Student: The target is a helix-turn-helix transcriptional regulator from Gemmiger: MKYTATTSPPNRQNHLQVLRLSRGLSQSALAAAVGVSTRTVKYWEHGQRTPKATSLLALAHHFDVPPESLLP

The starting binder is a nanobody: QVQLQESGGGLVQAGGSLRLSCAASGSTSDINLMGWYRQAPGKEREFVATINRRGDTNYADSVKGRFTISRDNAKNTVYLQMNSLKPEDTAVYYCAVLIVDRGYRGRIYYYWGQGTQVTVSS

In silico complex, binder last:
């Protein structure tokens, strides 16, 4: 069997949604995992808020990514 | 670049089992997440299961208790054990890996395999 890997372009605006969806998480499930409201996750994914330091570190730890993956 | 080699698909009777495998090669030191997704005819691609570096797993509700994802880090290989198969599990199953490129400001790349057909007859 021949395999060819394909890539998605990097999303420079907001990787949080990509990371969440890749793991099949709802916005409410992610909110529960990092200790915030579902509305807060919605604001982050729409670019209306940037996670503050505590939330940023929790997200980075949860997804095992560097914090810069989660910033514009 | 990462290259993915899938195997294990095929035709099986309802109630049967299959085990899918996907070996990753190339620039594999940065694999953050490995997983399985599927697409049935006329439907959108859907999440099935993922496993991260620490061994934490996530499953779609439709497969919980029936499917088990695992990985062999030494071989950079992810497996999907599919038990109690149902006709609605019929789909092309895709392996995917997520790479975080720490040298490029944490840029995220997704690599997909070509897919393997799973057909569950009633």
């Amino acid at each position: 069997m021949k395999y060819t890997a394909t890539t998605s372009p990097p999303n420079r605006q907001n990787h949080l949604q990509v990371l969440r969806l890749s793991r099949g998480l709802s916005q409410s499930a992610l909110a529960a995992a990092v200790g915030v409201s579902t509305r807060t996750v919605k604001y982050w994914e729409h670019g209306q808020r940037t996670p503050k330091a505590t939330s940023l570190l929790a997200l980075a730890h949860h997804f095992d990514v560097p914090p810069e993956s989660l910033l514009p | 670049q990462v290259q993915l080699q899938e195997s294990g698909g095929g035709l099986v009777q309802a109630g049967g089992s299959l085990r899918l495998s996907c070996a990753a090669s190339g620039s594999t030191s940065d694999i953050n997440l490995m997983g399985w997704y599927r697409q049935a005819p006329g439907k959108e691609r859907e999440f099935v299961a993922t496993i991260n570096r620490r061994g934490d797993t996530n499953y779609a509700d439709s497969v919980k208790g029936r499917f088990t994802i695992s990985r062999d880090n030494a071989k950079n290989t992810v497996y999907l054990q599919m038990n109690s198969l149902k006709p609605e599990d019929t789909a092309v199953y895709y392996c995917a890996v997520l790479i975080v490129d720490r040298g490029y400001r944490g840029r995220i790349y997704y690599y997909w395999g070509q897919g393997t057909q799973v057909t569950v007859s009633s």

Where does it sit?

Tutor: Against the target's helical H15, L19, S22 and R23, its stretch from F63 to S69, and its N-terminal loop. Numbering is sequential, with no antibody scheme. All structures and outcomes here are predictions, with no measurements behind them.

Student: That design is our first incumbent, the best so far. What's the verdict on replacing its N32, as N32->F?

Tutor: Unfavourable, with far weaker predicted binding. N32 hydrogen-bonds to target R23 and the backbone of F63 and D64. Phenylalanine's side chain cannot, which may explain why the mutant has no reliable placement.

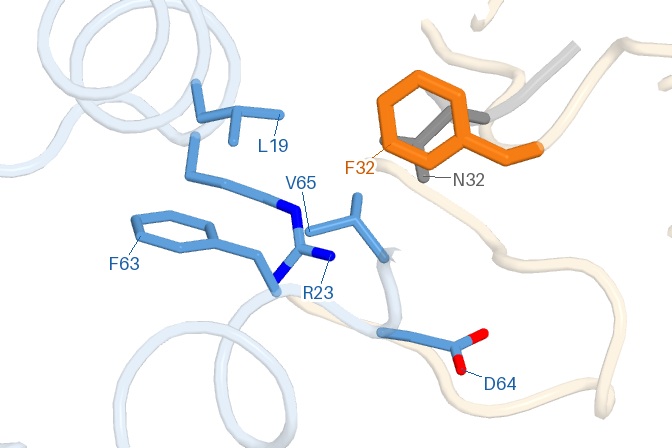
N32->F near target L19, R23 and F63 to V65, with the old side chain gray, the new orange and target residues blue. Throughout, dashed lines are the polar contacts of just the one model drawn; the description keeps to bonds found in a majority of the models.

Student: True or false: N32->D/Y109->D/Y111->R binds less tightly than the incumbent.

Tutor: True; it is predicted to bind far less tightly. N32 loses its side-chain donor, and charges replace rings that graze target P10 and rest on A5 and T7. No dependable pose emerges, and blame cannot be divided.

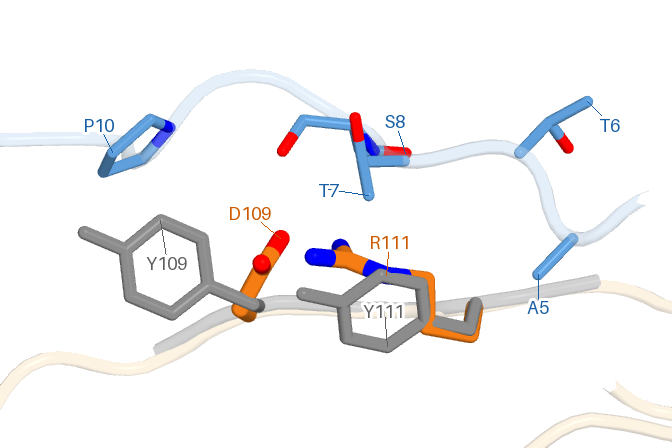
Y111->R/Y109->D overlaid on the incumbent's pose, near target A5 to S8 and P10.

Student: Does R53->G reduce the binder's hold?

Tutor: No, the modelled hold is about the same. R53 only brushes target D64, so glycine apparently gives up little. The incumbent stays.

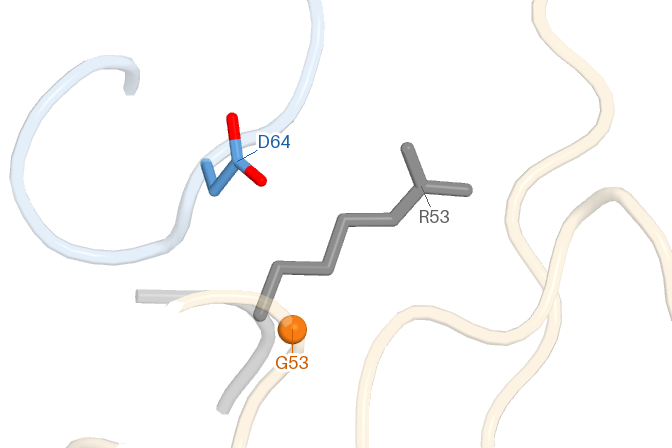
R53->G near target D64.

Student: Is binding gained or reduced with L98->F/R105->P/Y109->N?

Tutor: Greatly reduced in the prediction, with no settled pose. L98 rests against target L19, while the other two make marginal contact. Phenylalanine might crowd L19, or proline might distort the binder's CDR3 loop.

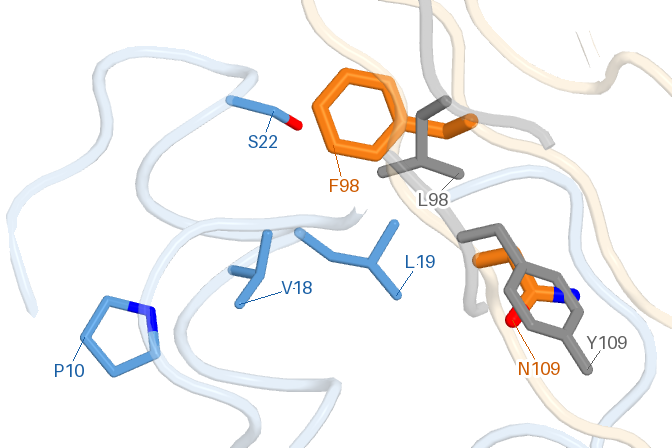
L98->F/Y109->N near target P10, V18, L19 and S22.

Student: Does V100->I/Y109->F/Y110->M hold on more tightly?

Tutor: Yes, far more tightly by prediction, and it becomes the incumbent. I100 still meets target V65 and P66. Residue 109 goes from grazing target P10 to lying against S8, while residue 110 moves its backbone bond from target S8 to T7 and stops packing against S8 and S22. Binder R105 also engages target R12. The loop seems to reseat, but this mutant isolates no single cause.

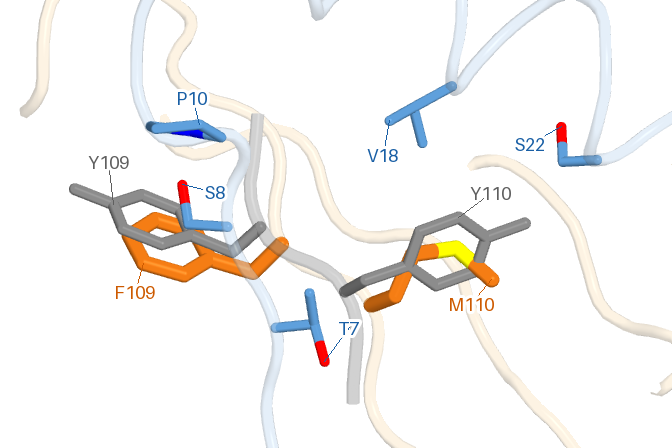
Y110->M/Y109->F near target T7, S8, P10, V18 and S22.

Student: What's the verdict on R54->G?

Tutor: Unfavourable, with much weaker computed binding. The incumbent's R54 forms a salt bridge with target D64. Glycine makes no lasting contact and the pose changes, suggesting that arginine helps orient the binder.

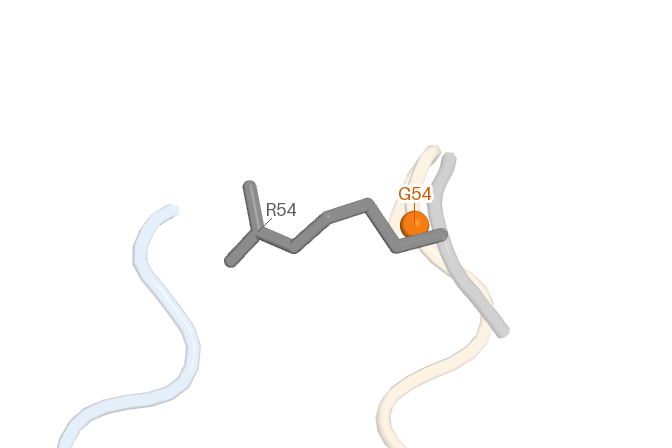
R54->G, with the incumbent overlaid on the mutant's pose.

Student: True or false: R107->K binds less tightly.

Tutor: True, by a wide predicted margin. Both side chains lie against target H15, but the pose shifts and binder R105 stops packing against target R12. Keeping the positive charge is apparently not enough.

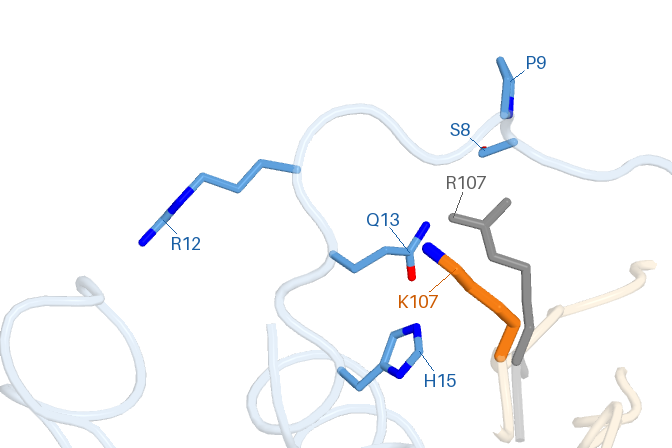
R107->K near target S8, P9, R12, Q13 and H15.

Student: Does L98->R loosen the hold?

Tutor: Yes, the expected hold is far weaker, with no trustworthy pose. Leucine meets target L19, a nonpolar pairing where burying a long, charged side chain is probably costly.

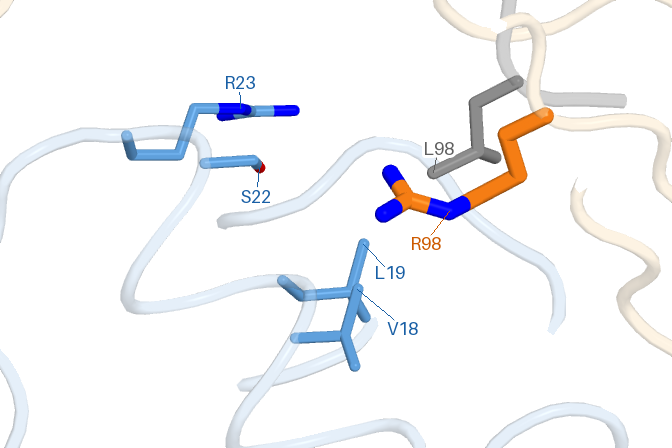
L98->R near target V18, L19, S22 and R23.

Student: Is binding gained or reduced with I108->V?

Tutor: Sharply reduced, as modelled. I108 touches target H15 and L19; the shorter valine loses L19, and its backbone bond moves from target S8 to H15. Binder R53 and R105 also lose their bonds to target D64 and R12. Reaching L19 may help seat the loop.

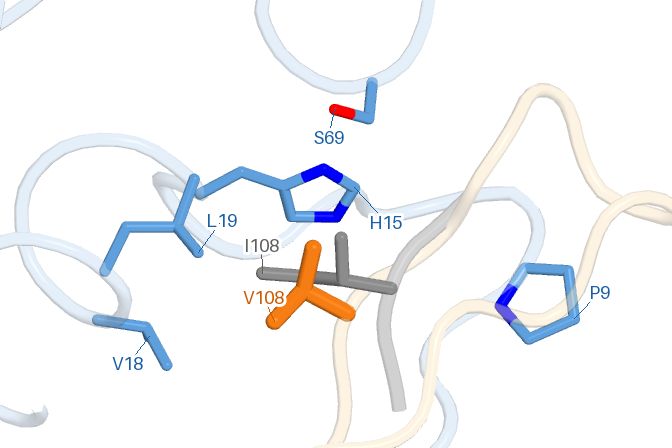
I108->V near target P9, H15, V18, L19 and S69.

Student: Does R105->E/G106->N/R107->Q grip more tightly?

Tutor: Seemingly not; its predicted grip loosens greatly. E105 forms a salt bridge with target R12 but loses R105's hydrogen bonds to R12 and P72. N106 trades a backbone bond to target S69 for packing, and Q107 hydrogen-bonds to target H15 and touches P10 and R12. The lost bonds may outweigh these attractive additions.

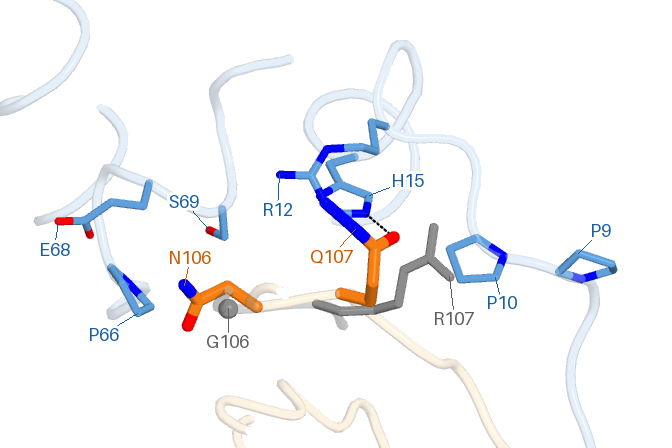
R107->Q/G106->N near target P10, R12, H15 and S69.

Student: What's the verdict on G106->D?

Tutor: Unfavourable, with much weaker binding expected. The backbone bond to target S69 again gives way to packing, and aspartate sits near the negative target E68. Repulsion and lost flexibility could both contribute.

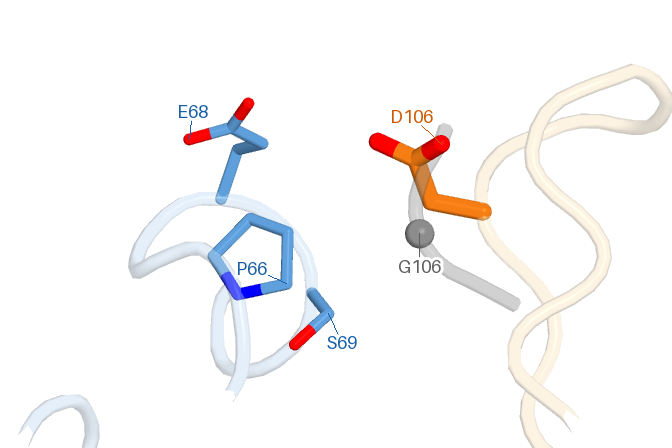
G106->D near target P66, E68 and S69.

Student: True or false: N58->Y/R105->E/M110->S binds less tightly.

Tutor: True; computed binding falls steeply and the placement is uncertain. In the incumbent, N58 skims target R23, R105 bonds to target R12 and P72, and M110 pairs backbones with target T7. The contacts don't identify a culprit.

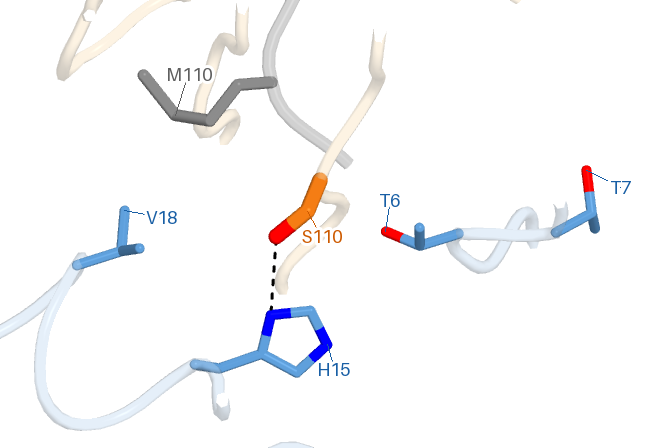
M110->S near target T6, T7, H15 and V18.

Student: Does I108->H reduce the hold?

Tutor: Yes, severely in the prediction, leaving no convincing pose. A flat, polar ring probably fits poorly where isoleucine nestles against target H15 and L19.

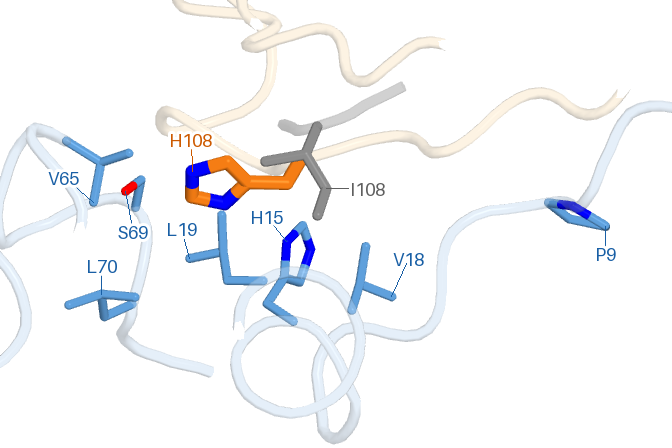
I108->H near target H15, V18, L19, V65 and L70.

Student: Is binding gained or reduced with R105->Y?

Tutor: Reduced in the model, though less drastically. Tyrosine keeps the backbone bond to target R12 and removes a like-charge pairing, but loses packing there and the bond to target P72. Arginine's contacts seem worth the repulsion.

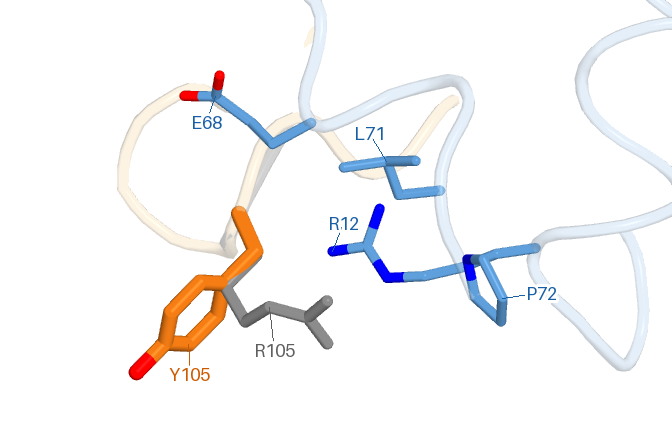
R105->Y near target R12, E68, L71 and P72.

Student: Does N32->H/I108->S/Y111->D hold on more tightly?

Tutor: Seemingly not; its modelled grip is far looser, with no clear placement. The replacements alter N32's hydrogen-bonding group, shrink the side chain on target H15 and L19, and remove a ring from target T6. Any could matter.

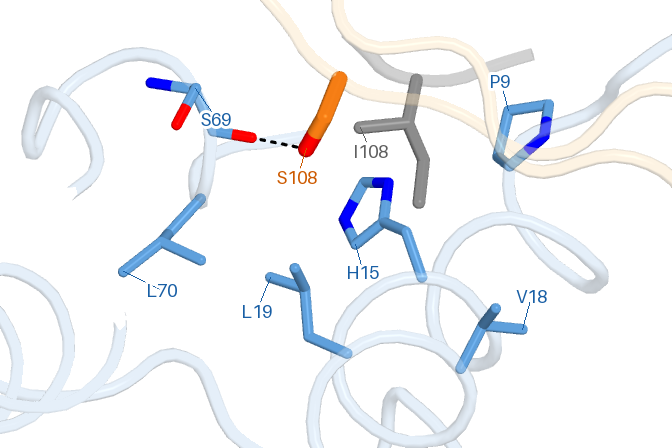
I108->S near target P9, H15, V18, L19, S69 and L70.

Student: What's the verdict on G106->N/I108->A/F109->M?

Tutor: Unfavourable, with far weaker predicted binding and an unresolved pose. G106 bonds to target S69 and F109 leans on target S8. Alanine is probably too short to reach target L19, though its effect isn't isolated.

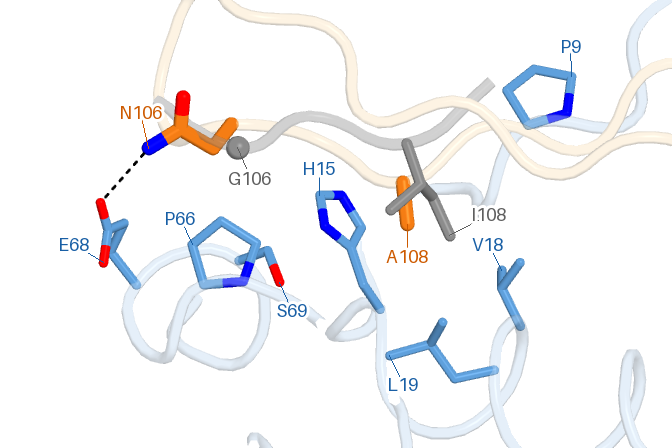
I108->A/G106->N near target H15, L19, P66, E68 and S69.

Student: True or false: I100->V binds less tightly than the incumbent.

Tutor: False; it is predicted to bind more tightly and becomes the incumbent. The restored valine keeps target P66 but leaves V65, while binder R53 loses its salt bridge to target D64 and binder R107 comes off target H15. These losses don't explain the gain.

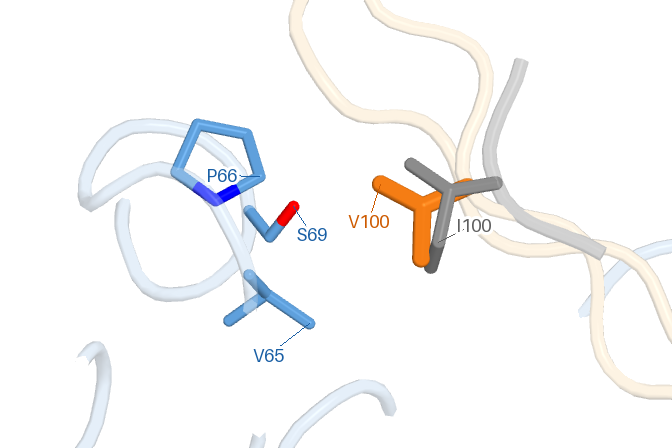
I100->V near target V65, P66 and S69.

Student: Does N32->L/L33->F/I108->N weaken the hold?

Tutor: Yes, the computed hold is much weaker, with no credible pose. Leucine cannot make N32's side-chain bonds, phenylalanine adds bulk against target S22 and R23, and asparagine brings polarity to target L19. Each is a plausible mismatch.

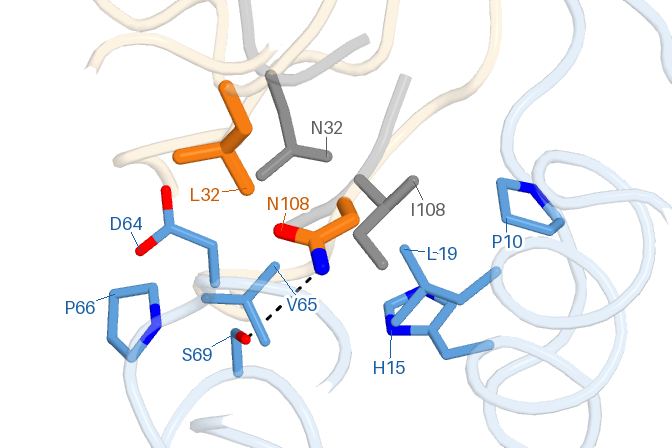
I108->N/N32->L near target H15, L19, D64 and V65.

Student: Is binding gained or reduced with N32->H/R54->L/R105->N?

Tutor: Heavily reduced, by prediction. H32 keeps the bonds to target R23 and F63 but merely touches D64 and V65. L54 loses faint contact with target H61 and D64, and N105 leaves target R12, just skimming E68 and S69. The damage may be shared.

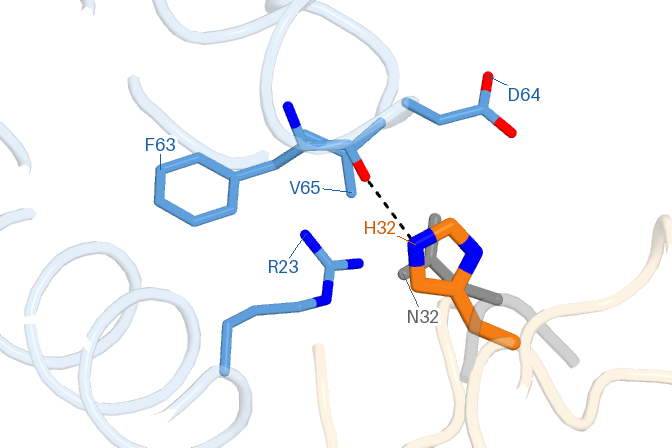
N32->H near target R23, F63, D64 and V65.

Student: Which design is best overall?

Tutor: The starting nanobody with Y109->F/Y110->M: QVQLQESGGGLVQAGGSLRLSCAASGSTSDINLMGWYRQAPGKEREFVATINRRGDTNYADSVKGRFTISRDNAKNTVYLQMNSLKPEDTAVYYCAVLIVDRGYRGRIFMYWGQGTQVTVSS

It has a confident interface and far better predicted binding than the start. With V100 restored, the gain belongs to that pair, although their separate shares are unknown.

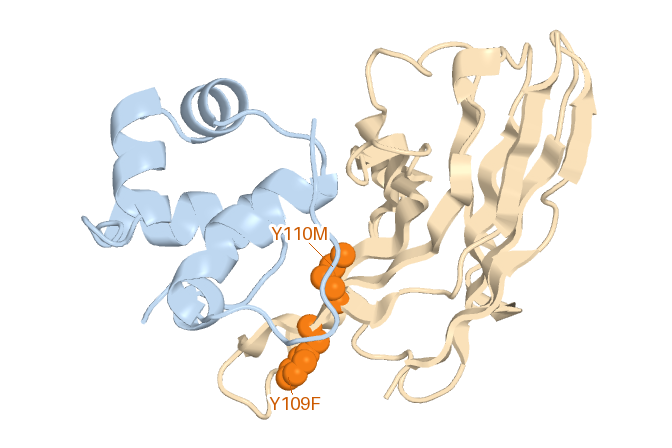
The final complex, with the target pale blue, the binder pale orange and the Y109->F/Y110->M side chains as orange spheres.

Student: So what does this target want from a binder?

Tutor: The predictions favor a closely fitted aliphatic centre: binder L98 and I108 against target L19, with I108 also on H15, and valine rather than isoleucine at 100 beside target P66. Binder L33, Y37 and F47 cover target S22 to G24, though none is varied alone.

Around that centre, they favor N32's amide for target R23 and the F63 and D64 backbone, glycine at 106 beside target S69, and arginines at 54, 105 and 107, even with R105 next to target R12. Along the target's N-terminal loop, they prefer F109 with M110, the ring finally resting on target P9.

They disfavor arginine at 98, shorter or polar side chains at 108, phenylalanine at 32 and an acid at 106 near target E68. Even conservative replacements at 107 and 108 are predicted to cost a great deal.